# Reshaping a minibinder for a NolW-like domain

Our starting design is a helical minibinder of 63 residues, modelled with its second helix lying against the target, a NolW-like domain-containing protein from Pseudomonadota.

Here is the target: MKRLFLPVLLLLPLSSQAAETVTITAEQWARPRTAEAVLAFPGLGPLLEEFERAPDSRIVIRHGGDDEAVLWVEELRSWLVALGVPAARIRLQADLATAEHVLLDARARGSEP

And here is the starting binder: ESELQRFFKSLPDLAGLRFYAAVRKILRAKGVEGAGQITFEEALEAVDSFSPEELEEVRRAIQ

Predicted structure:
Amino acid sequence: MKRLFLPVLLLLPLSSQAAETVTITAEQWARPRTAEAVLAFPGLGPLLEEFERAPDSRIVIRHGGDDEAVLWVEELRSWLVALGVPAARIRLQADLATAEHVLLDARARGSEP
Amino acid sequence: ESELQRFFKSLPDLAGLRFYAAVRKILRAKGVEGAGQITFEEALEAVDSFSPEELEEVRRAIQ
């Protein structure tokens, strides 16, 4: 409890809304996936809000290159589409060395690599 | 919970996500503060206050 560094909130200088990376672990993915459970994934709501605030942004999903990771990510993409993310604004990057998690973030067009 | 809430709560996974997205969009269009961060349960609660036109928009979204 004392690690409150609560601070996390930080004290945000109140409008520091840099896109946070959402991590979804294979362990979380293995649980039953209802709409309510998906919407409770930490950080997903703020990610969608950031994406919607910047109409030229994309959601980038970084994942492992093995078959298990690819199947997982295709399903995750369909969930984002169901949540209103146009498929053309979702980018997949098979650049992780592990299939133990995937990473999502929202990248504004001006900050694309 | 109302009959309407029970109906939308029973939707299959992808349709449930479409329901949520539609409710969230409607609330944001109405200027509701915090609409971008509502929970699924809050989305269910919100539909009891929707007009018939808003409910029809939600019904179209879940198809």

The binder's Leu14, Leu17, Arg18, Tyr20 and Ala21 cover a largely hydrophobic patch that includes the target's Leu39, Trp79, Ala82 and Leu83. Further along that helix, Arg24 and Arg28 pair with the target's Glu52. The binder's Gln37, in a loop, reaches target Glu49, and Phe40, in the third helix, rests on target Glu36 and Leu39.

The structures and the changes in binding we discuss are all predicted, not measured. Each trial makes one or more swaps in the parent, meaning the best design so far.

## Trial 1: Arg24Asn

The Arg24Asn variant is predicted to leave the binder far less able to bind. Arginine forms a salt bridge with the target's Glu52, whereas asparagine is short and neutral, and the variant has no reliable placement on the target. Charge, reach or both probably matter here.

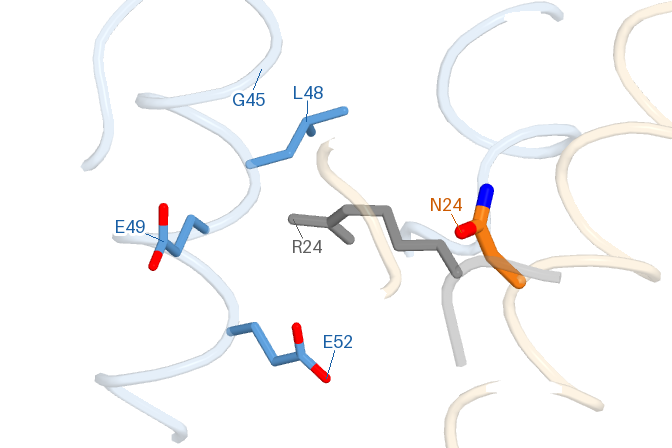
Arg24Asn beside target Gly45, Leu48, Glu49 and Glu52, with the old side chain gray, the new one orange and the target's residues blue, as in every close-up. Dashes in these pictures mark polar contacts in a single prediction; the text counts only contacts that most of the models share.

## Trial 2: Leu14Lys/Gln37Leu

Set against the parent, Leu14Lys/Gln37Leu shows superior predicted binding. Lysine, in the second helix, keeps leucine's contact with target Trp79, adds Ala82 and hydrogen-bonds to Ser78. In the loop, Leu37 gives up glutamine's hydrogen bond to target Glu49 but lies against Gly45, Pro46 and Glu49. Either swap could be responsible, and we carry both forward.

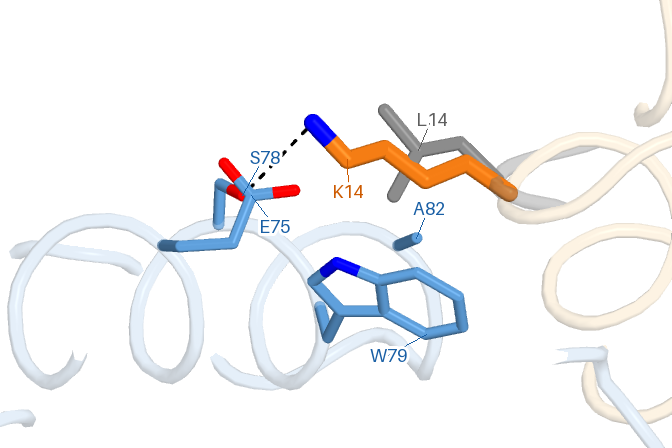
Leu14Lys with target Glu75, Ser78, Trp79 and Ala82.

## Trial 3: Phe40Lys

With Phe40Lys, we expect the binder to bind much less strongly. The ring covers the target's Ala35, Glu36 and Leu39, and lysine trades that for a salt bridge to Glu36. An ion pair seems poor compensation for the lost packing.

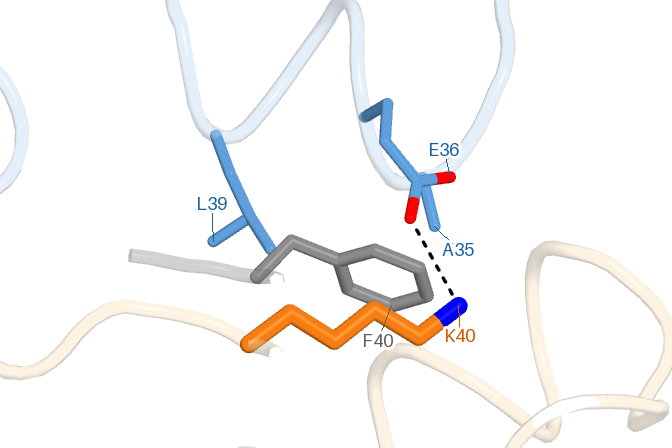
Phe40Lys with target Ala35, Glu36 and Leu39.

## Trial 4: Phe40Pro

Against the parent, Phe40Pro likely loses on predicted binding. Proline holds on to target Leu39 but not Ala35 or Glu36. The drop is milder than with lysine, perhaps because some hydrophobic contact survives.

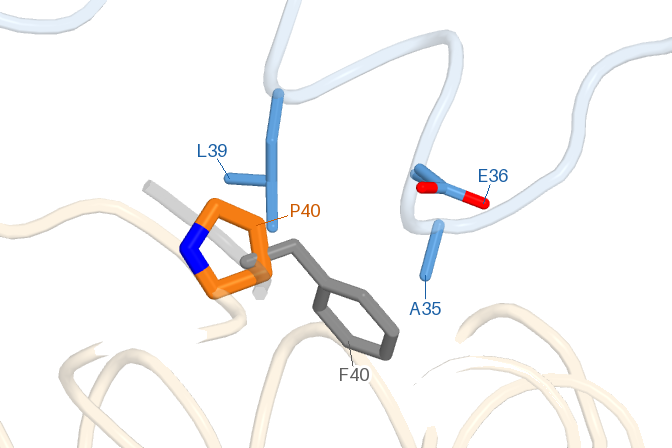
Phe40Pro with target Ala35, Glu36 and Leu39.

## Trial 5: Arg24Leu/Leu37Gly

Arg24Leu/Leu37Gly is predicted to leave the binder far less able to bind. Leucine cannot pair with target Glu52, glycine has no side chain to lay across Gly45, Pro46 and Glu49, and the modelled complex becomes uncertain. We cannot divide the loss between the swaps.

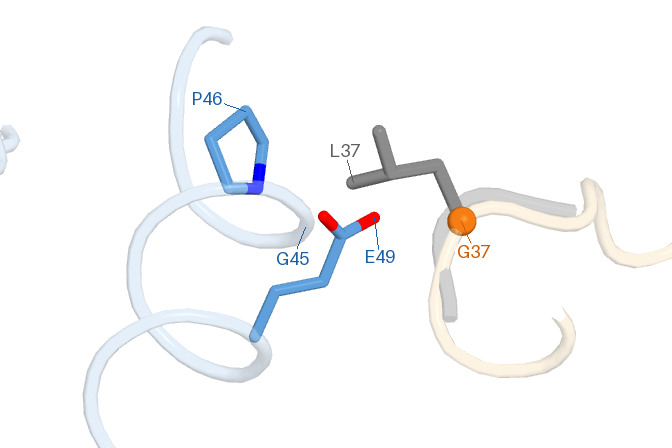
Leu37Gly with target Gly45, Pro46 and Glu49.

## Trial 6: Tyr20Asp

Compared with the parent, Tyr20Asp has far inferior computed binding. Tyrosine reaches from the second helix onto the target's Leu39 and Leu83, while the variant finds no dependable fit. A small, charged side chain is presumably a poor partner for those leucines.

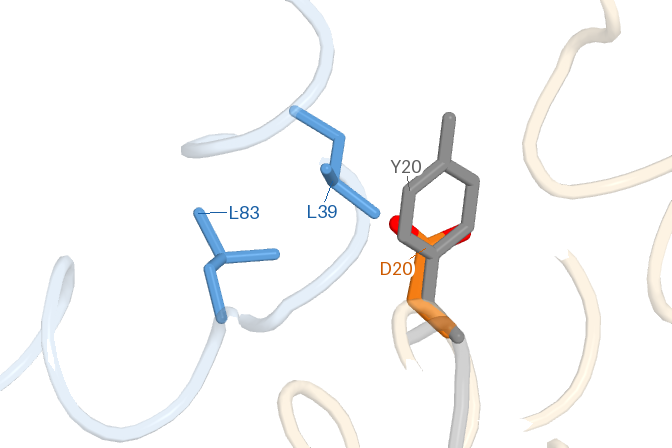
Tyr20Asp, laid onto the earlier design's pose, with target Leu39 and Leu83.

## Trial 7: Arg28Lys

If we make the swap Arg28Lys, the binder is predicted to bind more strongly. Arginine pairs with target Glu52, but lysine bridges both Glu49 and Glu52, and the binder's Arg24 now reaches Glu49 too. The slimmer side chain may let these neighbours share the acidic patch. This becomes the parent.

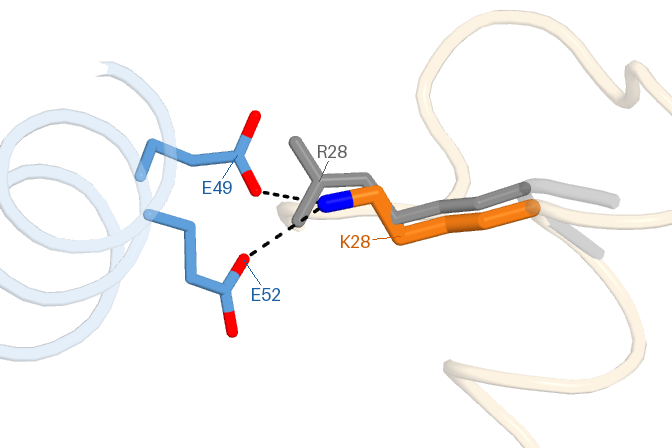
Arg28Lys with target Glu49 and Glu52.

## Trial 8: Lys28Tyr/Phe40Arg

Lys28Tyr/Phe40Arg likely loses heavily on predicted binding. Tyrosine cannot keep the salt bridges to target Glu49 and Glu52, and arginine puts a charge where the ring covers Ala35, Glu36 and Leu39. No convincing complex emerges, and either swap might explain that.

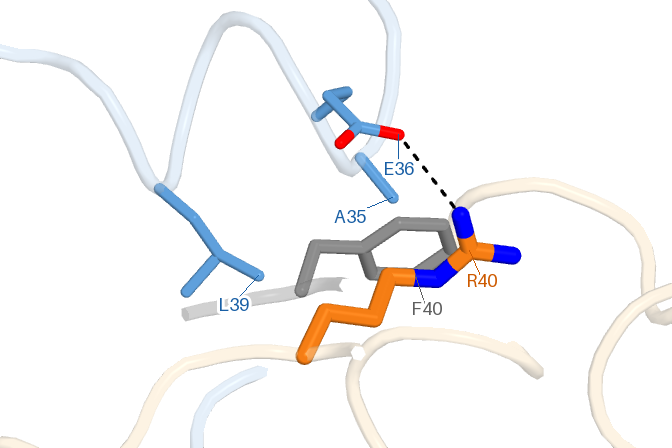
Phe40Arg with target Ala35, Glu36 and Leu39.

## Trial 9: Arg18Phe/Gly36His

The Arg18Phe/Gly36His variant is expected to be far less able to bind. In the parent, Arg18 leans on target Ala82, and Gly36, in the loop, just grazes Glu49. With rings at both positions, the binder's placement is uncertain. Crowding or a disturbed loop could be the cause.

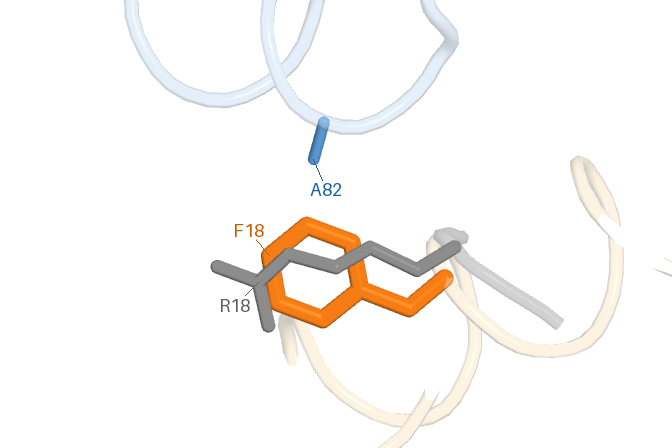
Arg18Phe with target Ala82.

## Trial 10: Lys14Val

Beside the parent, Lys14Val is about indistinguishable in predicted binding. In this parent, lysine has a salt bridge to target Glu75 as well as its contacts with Ser78 and Trp79, while valine only brushes Ala82. So those attractive-looking contacts appear dispensable. With no gain, we keep lysine.

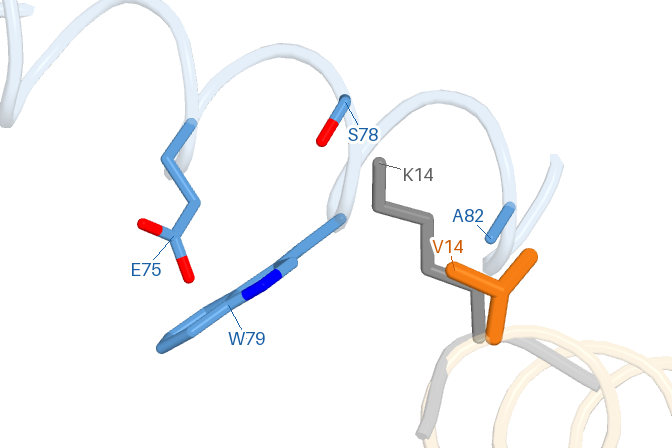
Lys14Val with target Glu75, Ser78, Trp79 and Ala82.

## Trial 11: Arg18Tyr

Given Arg18Tyr, the binder is predicted to bind less strongly. Both side chains touch target Ala82. The binder's Lys14 loses its bridge to Glu75, but valine has just managed without that, so the contacts leave this drop unexplained.

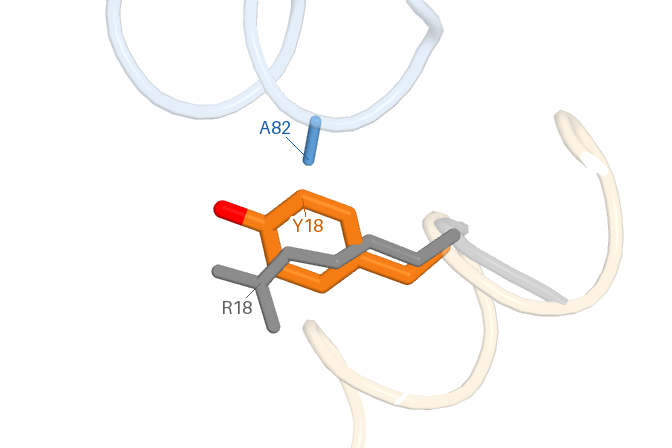
Arg18Tyr with target Ala82.

## Trial 12: Lys14His/Lys28Arg

Against the parent, Lys14His/Lys28Arg likely loses on computed binding. Histidine keeps target Ser78 and Trp79 and adds Ala82, but drops Glu75. With arginine back at 28, both it and the binder's Arg24 lose target Glu49. That undoes the pairing from trial 7, making it the likelier cause, though histidine may contribute.

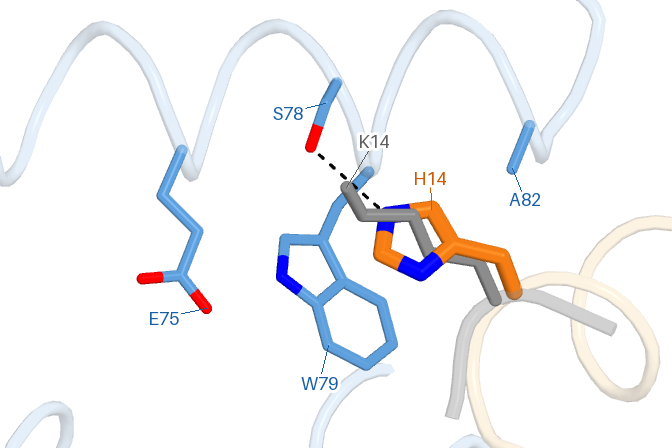
Lys14His with target Glu75, Ser78, Trp79 and Ala82.

## Trial 13: Arg24Lys

Arg24Lys is predicted to leave the binder about as able to bind as before. Lysine preserves the salt bridges to target Glu49 and Glu52, suggesting that either long, positive side chain will serve. The parent keeps its arginine.

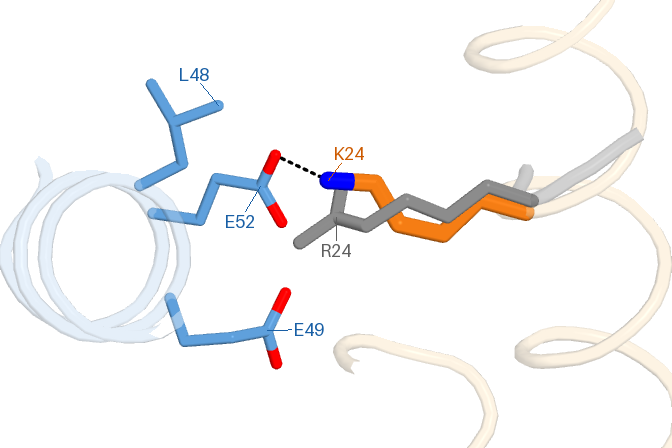
Arg24Lys with target Leu48, Glu49 and Glu52.

## Trial 14: Leu17Trp

Set against the parent, Leu17Trp has far inferior predicted binding. Leucine nestles among the target's Ala35, Leu39, Trp79, Ala82 and Leu83, in the middle of the hydrophobic patch. The variant has no trustworthy placement, probably because tryptophan is too large for that space.

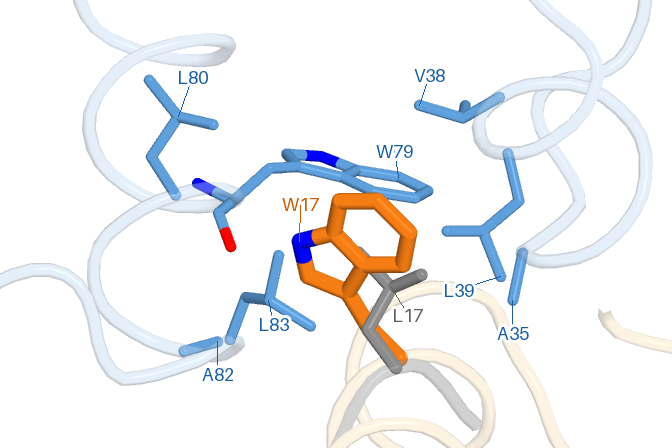
Leu17Trp with target Ala35, Val38, Leu39, Trp79, Leu80, Ala82 and Leu83.

## Trial 15: Phe40Lys

If we make Phe40Lys in the current parent, the binder is expected to bind much less strongly. This time lysine only skims target Ala35 and Glu36, and again it abandons Leu39. With or without a salt bridge, it seems unable to replace the ring.

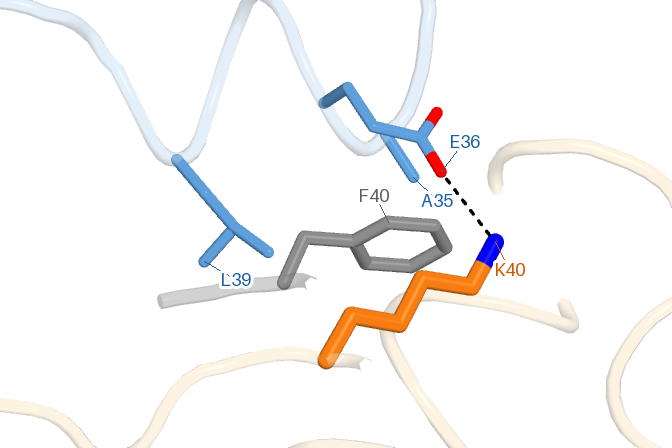
Phe40Lys with target Ala35, Glu36 and Leu39.

## Trial 16: Tyr20Val

Tyr20Val likely loses by a wide margin on predicted binding. Valine still touches target Leu39 but no longer Leu83, and the binder's Leu37 shifts from Pro46 and Glu49 toward Leu39. Being hydrophobic is apparently not enough here, and the position seems to need size too.

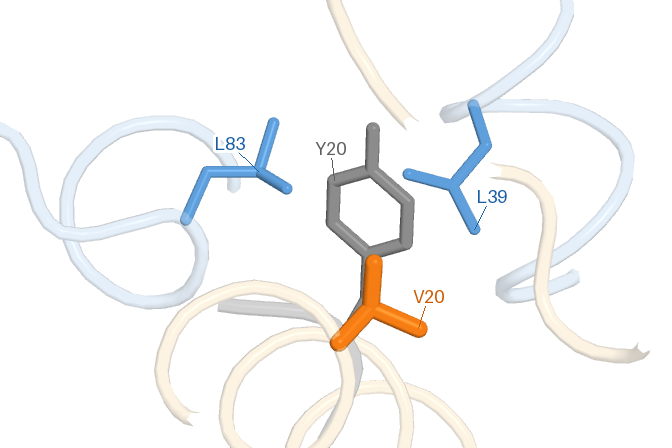
Tyr20Val with target Leu39 and Leu83.

## Trial 17: Arg24Ile

The Arg24Ile variant is predicted to be far less able to bind. The salt bridges to target Glu49 and Glu52 disappear, and isoleucine makes no lasting contact in their place. Taken with asparagine and lysine, this points to a need for positive charge at this position.

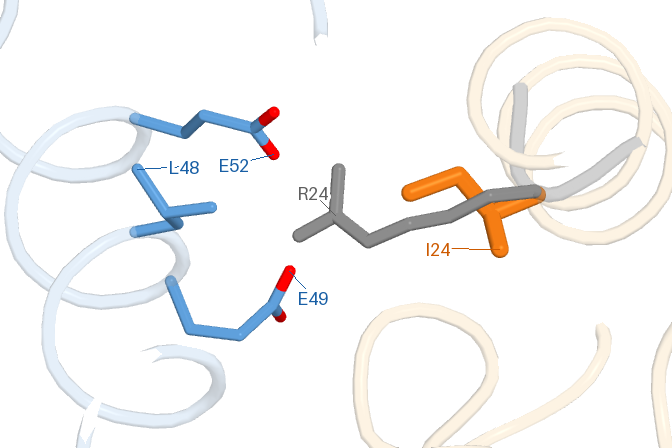
Arg24Ile with target Leu48, Glu49 and Glu52.

## Trial 18: Lys14Pro/Lys25Arg

Compared with the parent, Lys14Pro/Lys25Arg has inferior modelled binding. Proline gives up target Glu75, Ser78 and Trp79 and merely grazes Ala82. At 25, in the same helix, neither side chain holds a contact with the target. Since valine sheds the same contacts harmlessly, we might suspect proline's constraint on the backbone, but this pair alone cannot tell us.

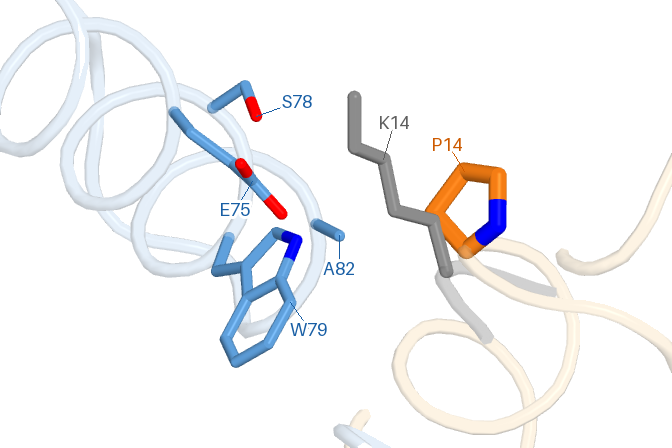
Lys14Pro with target Glu75, Ser78, Trp79 and Ala82.

## Trial 19: Lys25Arg

With Lys25Arg alone, the binder is predicted to bind more strongly. Neither lysine nor arginine steadily touches the target, so the contacts do not explain the gain. The result does point to proline as the liability in trial 18. We carry Arg25 forward.

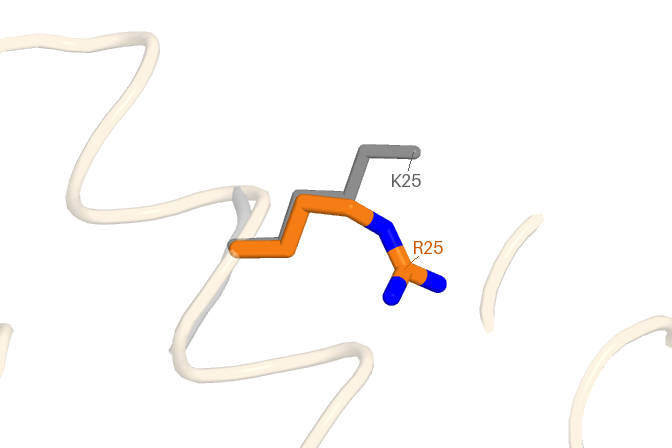
Lys25Arg, with no target residue close enough to be drawn.

## What the target asks of a binder

The best design overall carries Leu14Lys/Lys25Arg/Arg28Lys/Gln37Leu. Its modelled interface is a confident one, and it is predicted to bind far better than our starting design.

Here is its sequence: ESELQRFFKSLPDKAGLRFYAAVRRILKAKGVEGAGLITFEEALEAVDSFSPEELEEVRRAIQ

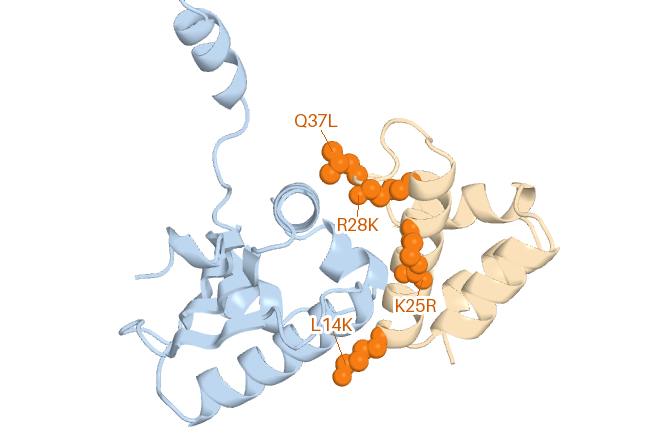
The whole final complex, with the target pale blue, the binder pale orange and the side chains that differ from the start as orange spheres.

The predictions favor, first, a close fit to the target's hydrophobic patch. That means leucine at binder position 17 rather than bulky tryptophan, a large ring at 20 spanning target Leu39 and Leu83, and phenylalanine at 40 over Ala35, Glu36 and Leu39. Shrinking 20 or 40, or putting a charge there, is disfavored.

Second, they favor long, positive side chains facing target Glu49 and Glu52: arginine or lysine at binder position 24, and lysine ahead of arginine at 28.

Around these anchors, binder position 14 accepts lysine or valine, and arginine is preferred to tyrosine at 18 and to lysine at 25. Leucine at 37 sits comfortably over target Gly45 and Pro46, though its contribution is never isolated. Above all, the predictions warn against proline at 14 or 40, overfilling the space at 17, and losing the positive charge at 24.